Researcher: A histidine stands out at this site, set on a strand near methionine and valine side chains. It belongs to our target, a DUF4440 domain-containing protein from Sphingomonadales.

The target sequence is: MITALALLIAQSAAPAPAAIPPIETARETIAAQDSALFWAAFEGCDGDKVRRYLTDDFRMIHDVGGLVVESGDEFAQQIAQSCTDREEGGPQEGYLNRRLLVPGTRQVTPLGDWGVLERGGHTFHERRMRPAGTYDANDPGGPTWVQVGGARYIHVWRWMSEEGRFRLAESISVDHGAAPPYPPSLPEEGG

The binder is a nanobody that starts as: QVQLVESGGGLVQPGGSLRLSCAASGISGNILGMGWYRQAPGKQRELVARSRRGRPLEYADSVKGRFTISRDNDKSTVYLQMNSLKPEDTAVYYCNIFTFRFSRDEVETSWGQGTQVTVSS

The two are predicted to dock like this:
Amino acid sequence: MITALALLIAQSAAPAPAAIPPIETARETIAAQDSALFWAAFEGCDGDKVRRYLTDDFRMIHDVGGLVVESGDEFAQQIAQSCTDREEGGPQEGYLNRRLLVPGTRQVTPLGDWGVLERGGHTFHERRMRPAGTYDANDPGGPTWVQVGGARYIHVWRWMSEEGRFRLAESISVDHGAAPPYPPSLPEEGG
Amino acid sequence: QVQLVESGGGLVQPGGSLRLSCAASGISGNILGMGWYRQAPGKQRELVARSRRGRPLEYADSVKGRFTISRDNDKSTVYLQMNSLKPEDTAVYYCNIFTFRFSRDEVETSWGQGTQVTVSS
Repeated sequence: MITALALLIAQSAAPAPAAIPPIETARETIAAQDSALFWAAFEGCDGDKVRRYLTDDFRMIHDVGGLVVESGDEFAQQIAQSCTDREEGGPQEGYLNRRLLVPGTRQVTPLGDWGVLERGGHTFHERRMRPAGTYDANDPGGPTWVQVGGARYIHVWRWMSEEGRFRLAESISVDHGAAPPYPPSLPEEGG
Repeated sequence: QVQLVESGGGLVQPGGSLRLSCAASGISGNILGMGWYRQAPGKQRELVARSRRGRPLEYADSVKGRFTISRDNDKSTVYLQMNSLKPEDTAVYYCNIFTFRFSRDEVETSWGQGTQVTVSS
């Protein structure tokens, strides 16, 4: 009795899970990933690239807003919509923004073999067109970056052992100085 | 620019029902919460009901069991079903929305112009 060879595509054995890198390597990797992720989320404006850095269950927590993003898909879709809005004819045509690390503030701490915690400060900027002569008669004017915000952040990067890479699982931001309170103060009457 | 349009107010007898709705447009971010506040003449505006992301529904003690907040599937419209209305429920009802605008890492708030609810025999 011959077993008809059902094509058993033997799945090649799943690759062994990769070990989390040593902390010195992880620090360099996280610095590069944080920069690339937030470039794609801001100035580079690319929702697909943003998505690749996130866990499925990614969440973002804001000291004023609480839980502001509930998944990697939701965040990437928000970025993609922002990118669409900046296109010609869109409601934010020509909008350009930038997130910058406050130099010297990044600290990366192991979370066992599960991941790393990254802390730092960052600032948010928008491009504006400054008129000529704003500071003196020789000022040519033109595009400039205006700081519009800043915060301290906590990023939790999970080690994805089957992928051999870090993904951002949590982004927590605090100390938004000018952010409005949540819930809002009641408006003045007539307002 | 977020815009809120309330509707569904009016005059009703005690014990009656009304359903308020609030349609939001021009949203440029994630909705963190939507809710209803009310202000009676000579009183401060007070929370009536609120739906916030990741939190239980909230109700003022005076309306628990009588009022129900809900939202559409697209999440841009919020409703307030008001049953067993009392004269004390007479007020201008305001819709409120909170949004998160990631491009600025910023929470924004907006209010509707209000809709009158009058409970009178």

How do they meet?

Modeller: Every structure and binding outcome here is computed, with no measurement behind it. Numbering runs sequentially along each chain, without an antibody scheme. That histidine is target H62, and the binder's CDR3 loop meets it with F100, V107 and the backbone of D105. CDR1 and CDR2 lie toward target V68 and the acidic E70 and E74.

Researcher: Binder R53, in CDR2, forms salt bridges with that acidic pair and a hydrogen bond to the target's V68 backbone. How would you describe the impact of R53V on binding?

Modeller: Negative, the prediction says. Valine makes no lasting contact, probably because it is too short and has no charge to offer the glutamates. The starting design remains the current lead.

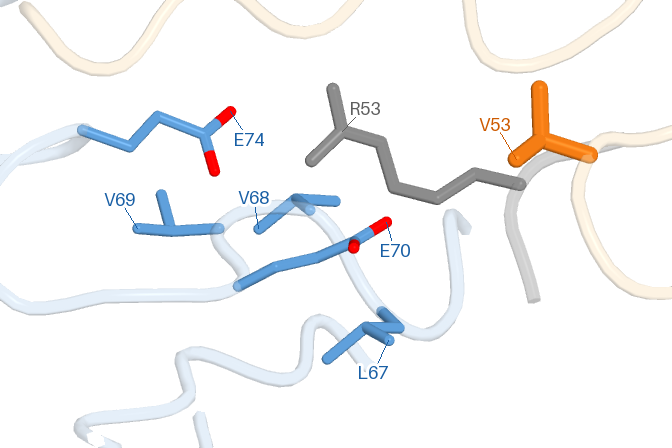
R53V near target V68, E70 and E74, with the old side chain gray, the new one orange and target residues blue. Each close-up shows one of several predicted models, with close polar atoms joined by dashes; the description keeps to bonds found in a majority of the models.

Researcher: Take S28H in CDR1, R53K, and F98I and F102I in CDR3. S28 and F98 have no stable contacts, while F102 rests against target F38, A41, F42, M60, F75 and I79. If these changes were made, would binding suffer?

Modeller: No, predicted binding actually improves, and this becomes the current lead. H28 hydrogen-bonds to target Q92, K53 keeps the E74 salt bridge, and I102 sits against target F75, Q78 and I79. I98 makes no steady contact, and binder N30 loses hydrogen bonds to V68 and E74. No single change can take the credit.

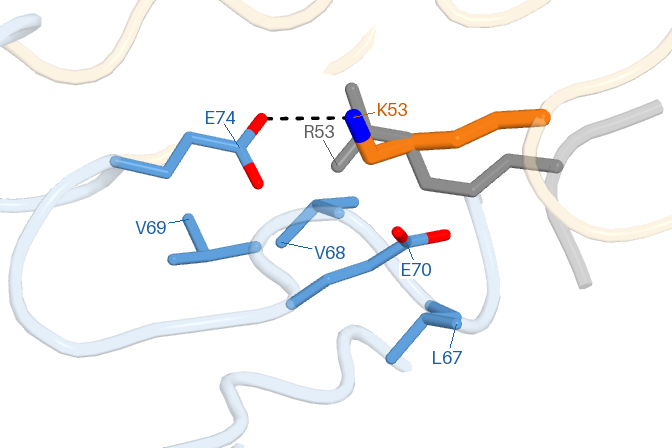
R53K beside target V68, E70 and E74.

Researcher: Binder L32, in CDR1, touches target G65 and V68. In CDR3, S103 contacts target Y95 and N97, and D105 hydrogen-bonds to target H62, S173 and H176. Does a design with L32F, I102M, S103Y and D105Q bind more tightly than the current lead?

Modeller: No, predicted binding is far weaker. No reliable placement emerges, so contacts cannot explain it. Larger side chains may crowd the interface, but that is a guess.

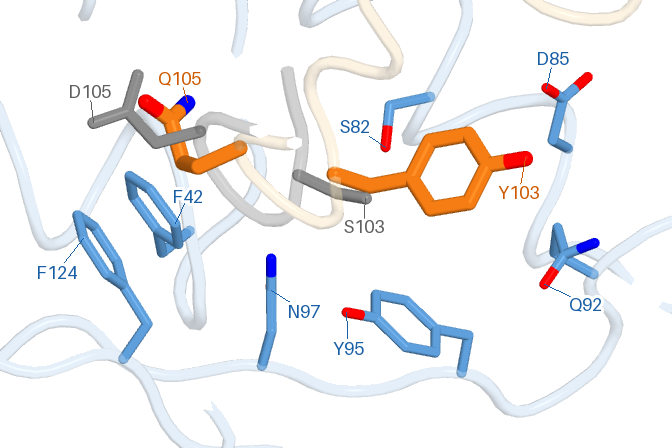
D105Q and S103Y with target Y95, N97 and F124.

Researcher: Binder T99, in CDR3, has no lasting target contact. Is binding better after T99V, or not?

Modeller: Better, as modelled, so V99 joins the current lead. It has no lasting contact either. Binder D105 gains a backbone hydrogen bond to target H176, while binder N30 loses its bond to Q78. Valine may act indirectly on the loop's shape.

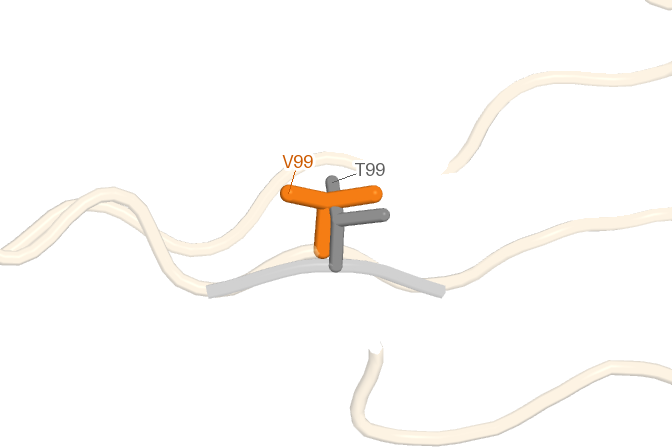
T99V, with no target residue close enough to draw.

Researcher: Binder H28 bonds to Q92, I102 lies against the target helix carrying F75, D105 bonds to S173 and H176, and V107 covers target H62, V64 and G65. Could you help me understand how H28S, I102S, D105N and V107W affect recognition?

Modeller: Predicted recognition suffers badly, leaving no trustworthy arrangement to inspect. Lost hydrophobic surface at 102 or excess bulk at 107 could contribute, but the changes cannot be separated.

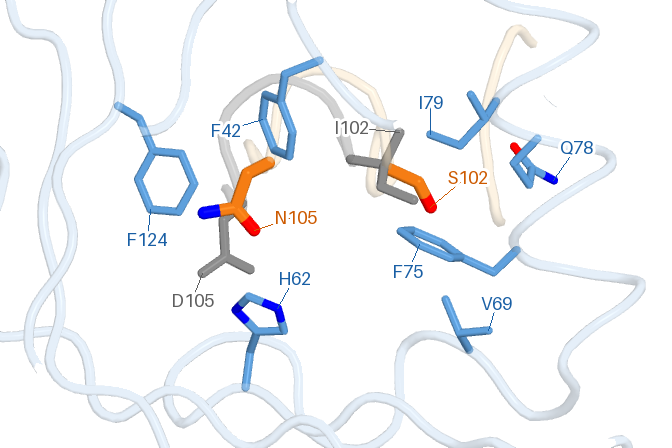
D105N and I102S with target H62, F75, I79 and F124.

Researcher: Binder F100 nestles against target M60, H62 and V68. Can the F100I design out-bind the current lead?

Modeller: No, it is predicted to fall short. Isoleucine reaches only V68, and binder I102 loses touch with I79. The broad aromatic ring seems necessary to span this part of the target's sheet.

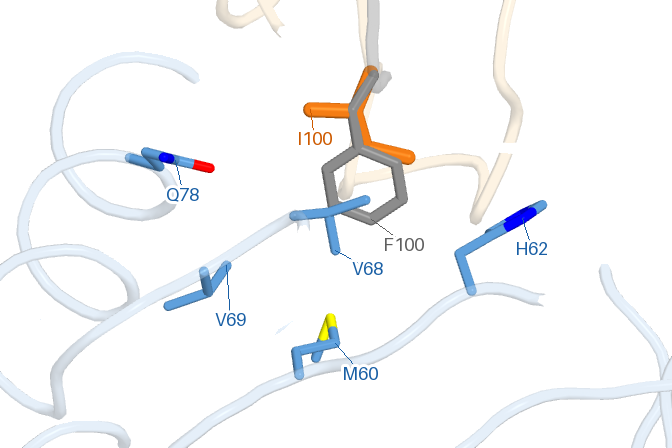
F100I beside target M60, H62 and V68.

Researcher: In CDR1, N30 hydrogen-bonds to target E74 and touches Q78. In CDR3, R104 forms a salt bridge with target E126. What is the impact of N30T and R104M, together with L32F and D105N?

Modeller: Strongly negative, most likely, and the prediction settles on no dependable complex. Methionine cannot keep that salt bridge, but L32F and D105N each appear in another poor design, so the cause stays open.

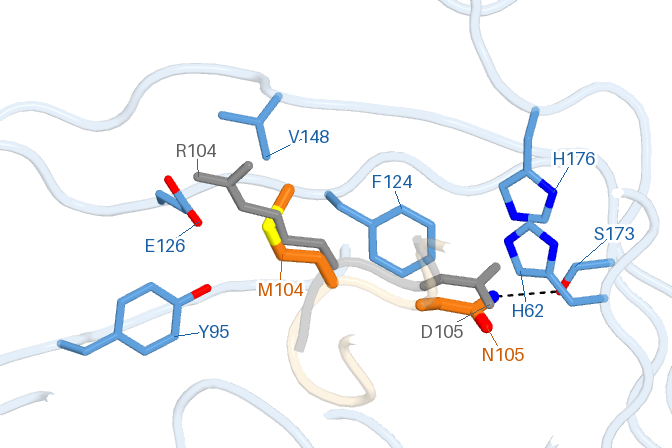
D105N and R104M with target E126, V148, S173 and H176.

Researcher: Would binding suffer with N30I, P56R, D105E and T109E? N30 and D105 hold the hydrogen bonds we have discussed, while P56 in CDR2 and T109 in CDR3 have no stable target partners.

Modeller: No, it is expected to improve, and all these changes enter the current lead. I30 lies against target E74 and Q78, E105 keeps the bonds to H62, S173 and H176, and R56 and E109 remain unengaged. Binder K53 gains a salt bridge to E70, and I102 reaches F42. Those gains may outweigh losing the Q92 hydrogen bonds of binder H28 and R101, and the L32 contact with G65.

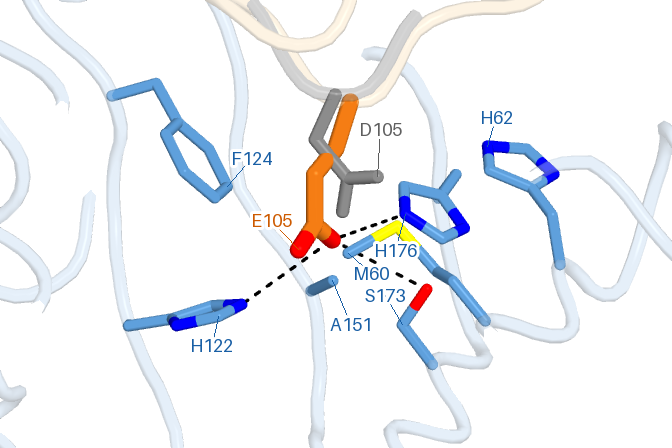
D105E among target H62, F124, S173 and H176.

Researcher: Binder I102 now touches F42, F75, Q78 and I79, and E105 leans on target F124. Does a design with I102T and E105Y bind more tightly?

Modeller: No, computed binding is essentially unchanged, so the current lead stays. T102 keeps only F75 and Q78. Y105 retains the backbone hydrogen bonds and spreads across target F38, F42, M60, H122, F124, S173 and H176. Its ring may offset the loss at 102, and an acid at 105 is apparently not essential.

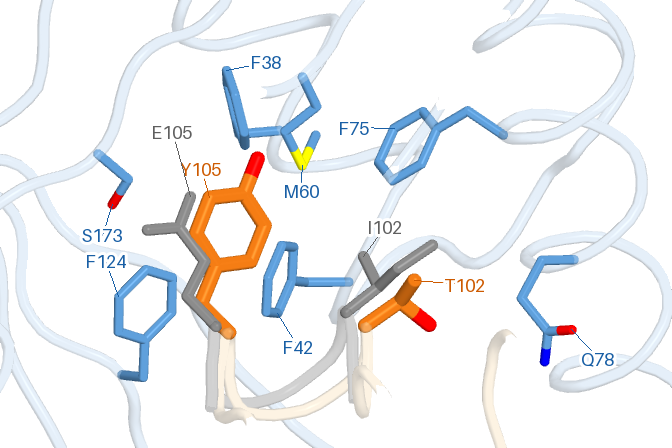
E105Y and I102T with target F38, F42, F75 and F124.

Researcher: Consider I102M with I30N, K53R and E105D, which restore starting residues. At present I30 touches E74 and Q78, and K53 pairs with E70 and E74. Is binding better afterwards, or not?

Modeller: Not better. It is predicted to be worse. N30 regains hydrogen bonds to V68 and E74, R53 keeps the salt bridges, and D105 keeps the hydrogen bonds, but M102 misses target F42. Hydrophobic fit may matter more here than added polar bonds, though no change is isolated.

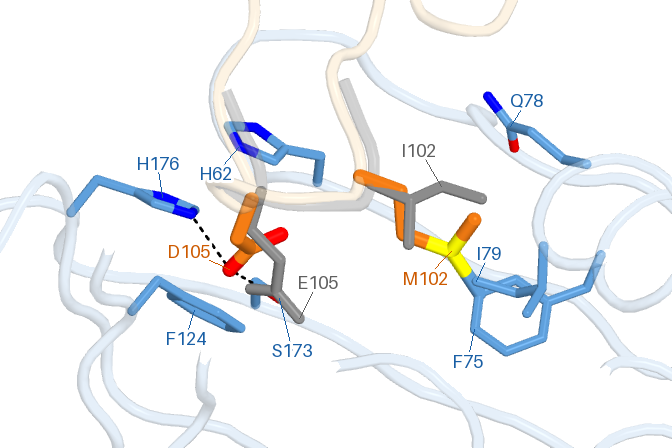
E105D and I102M with target H62, F75, I79 and H176.

Researcher: In the current lead, F100 touches target V69 as well as M60, H62 and V68. I wonder what F100N does to recognition.

Modeller: Recognition suffers greatly in the prediction. N100 touches only V68, binder I102 loses F42 and I79, and binder R101 loses a salt bridge to E126. A small polar amide seems an even poorer substitute than isoleucine on this largely hydrophobic patch, and the ring probably supports its neighbours too.

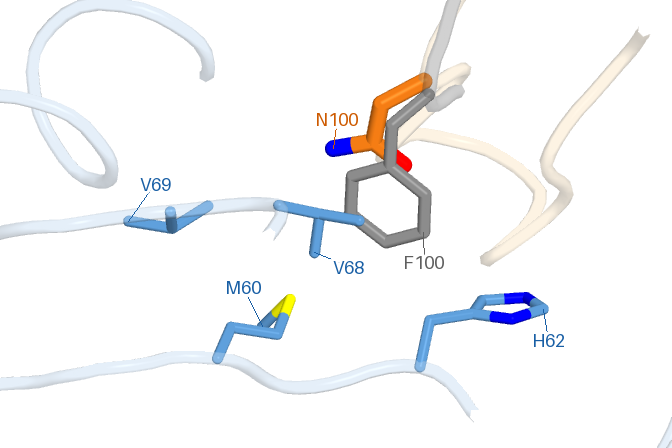
F100N beside target M60, H62, V68 and V69.

Researcher: In CDR1, H28 rests on target Q92 and L32 on V68. Can a design with H28L and L32V out-bind the current lead?

Modeller: Yes, it is predicted to, and it takes over as the current lead. Both residues keep their partners. In CDR2, R52 gains a hydrogen bond to the target's G65 backbone, K53 touches target L67, and the G54 backbone bonds to E70. Binder R101 loses its E126 salt bridge. Together the changes may let CDR2 settle closer.

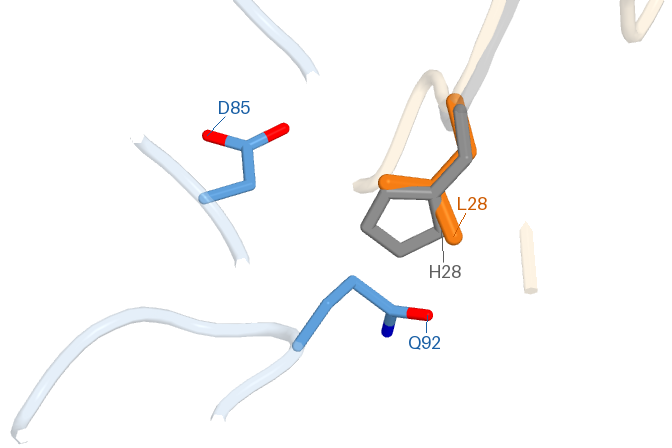
H28L near target D85 and Q92.

Researcher: Binder S103 touches target Y95 and hydrogen-bonds to it. How would you describe the impact of S103A?

Modeller: Negligible, by prediction. Alanine still rests on Y95 without the hydrogen bond, suggesting that the hydroxyl adds little. The current lead keeps serine.

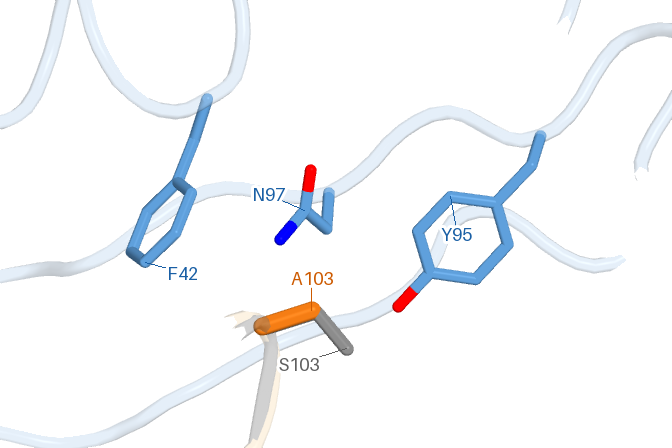
S103A near target F42, Y95 and N97.

Researcher: Binder G29, in CDR1, only grazes Q78, and R101 only grazes E126. If G29P and R101Y came with F100G and S103D, would binding suffer?

Modeller: Yes, modelled binding suffers severely. P29 still grazes Q78, G100 hardly reaches V68, and Y101 has no stable partner. D103 finds hydrogen bonds to target S82 and N97 and a salt bridge to target R86. Losing the ring at 100 is a plausible cause, given the single changes there, although the others may contribute.

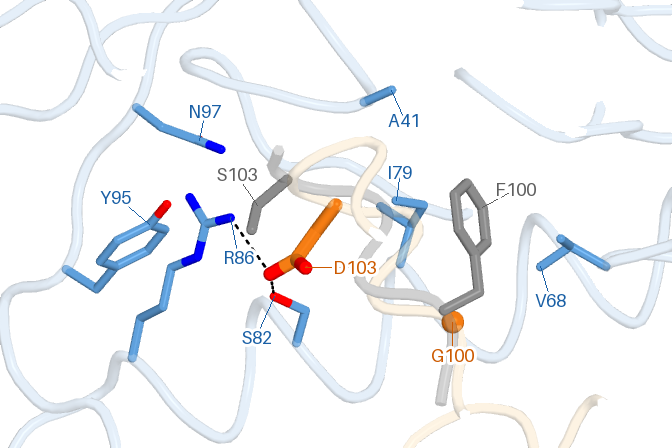
S103D and F100G with target V68, S82, R86 and N97.

Researcher: Binder L28 touches Q92, K53 pairs with E74, G54 bonds to E70, and I102 spans F42 and the helix. Does a design with L28I, K53A, G54Q and I102L bind more tightly?

Modeller: No, expected binding is much weaker. I28 keeps Q92, and Q54 keeps its backbone bond while touching L67 and E70. However, A53 loses the salt bridge, echoing R53V, and L102 misses F42 and I79. Both losses may count.

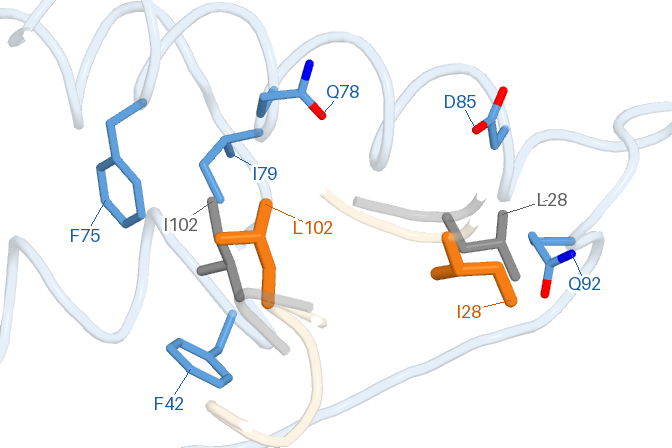
I102L and L28I with target F42, F75, I79 and Q92.

Researcher: Binder V107 still covers H62, V64 and G65, and K53, I102 and E105 keep their partners. How do K53R, I102W, E105D and V107T affect recognition?

Modeller: Computed recognition falls sharply. R53 pairs with E70 and E74, W102 adds target A41 and S82, and D105 keeps the hydrogen bonds. Yet T107 only brushes its patch, binder R52 and G54 lose their hydrogen bonds, and F100 loses V69. Bulky tryptophan may shift the binder, or polar threonine may suit the patch poorly.

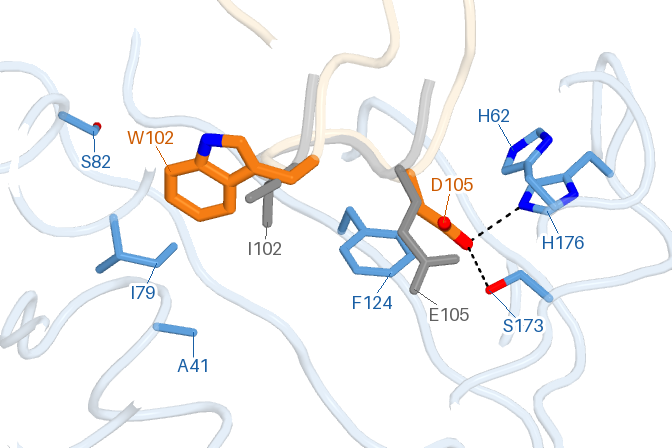
E105D and I102W with target A41, H62, S82 and H176.

Researcher: Binder R52 and G54 hydrogen-bond to G65 and E70, and S103 to Y95. Can a design with R52Y, G54Y, I102S and S103I out-bind the current lead?

Modeller: No, it falls far short in the prediction. Y52 has no lasting contact, Y54 touches L67 without the E70 bond, and S102 keeps only F75. I103 rests on Y95, with a backbone bond to N97. Weakening both the CDR2 bonds and the hydrophobic contact at 102 is a likely explanation.

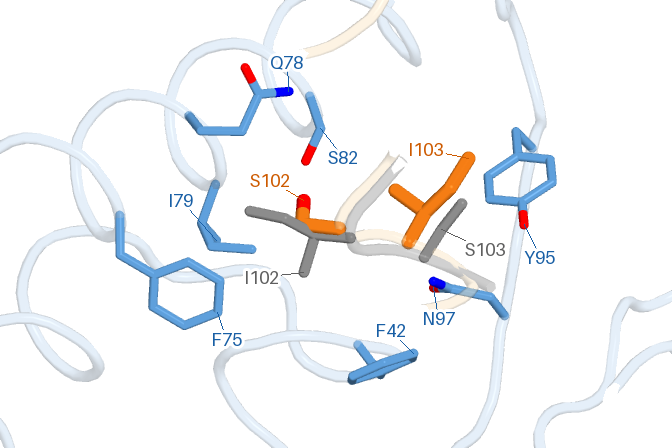
S103I and I102S with target F75, I79, Y95 and N97.

Researcher: Which design is best overall?

Modeller: The one carrying S28L, N30I, L32V, R53K, P56R, F98I, T99V, F102I, D105E and T109E relative to the start. Its predicted binding is far better, and its interface is modelled with confidence.

Its sequence is: QVQLVESGGGLVQPGGSLRLSCAASGILGIIVGMGWYRQAPGKQRELVARSRKGRRLEYADSVKGRFTISRDNDKSTVYLQMNSLKPEDTAVYYCNIIVFRISREEVEESWGQGTQVTVSS

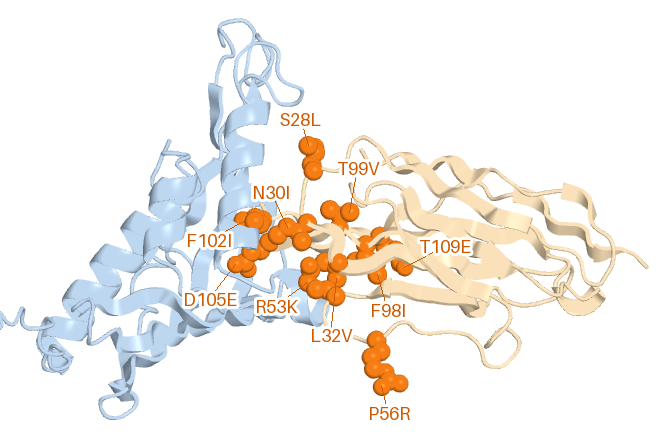
The whole final complex, with the target pale blue, the binder pale orange and side chains that differ from the start as orange spheres.

Researcher: What does this target want from a binder?

Modeller: The predictions most clearly favor phenylalanine at binder position 100, across target M60, H62, V68 and V69, and a long positive side chain at 53, beside target E70 and E74. Single changes support both.

Less directly, they favor isoleucine at 102 against target F42, F75 and I79, and modest hydrophobic residues at 28, 30, 32 and 107. Glutamate suits 105, bonding to target S173 and H176, though tyrosine ties when paired with T102. Binder R52 and G54 supply hydrogen bonds, and R104 pairs with target E126. Valine helps at 99, apparently indirectly, and either serine or alanine serves at 103.

They disfavor removing the ring at 100 or the charge at 53. Serine or tryptophan at 102, amides at 105 and phenylalanine at 32 also deserve caution, although each appears only alongside other changes.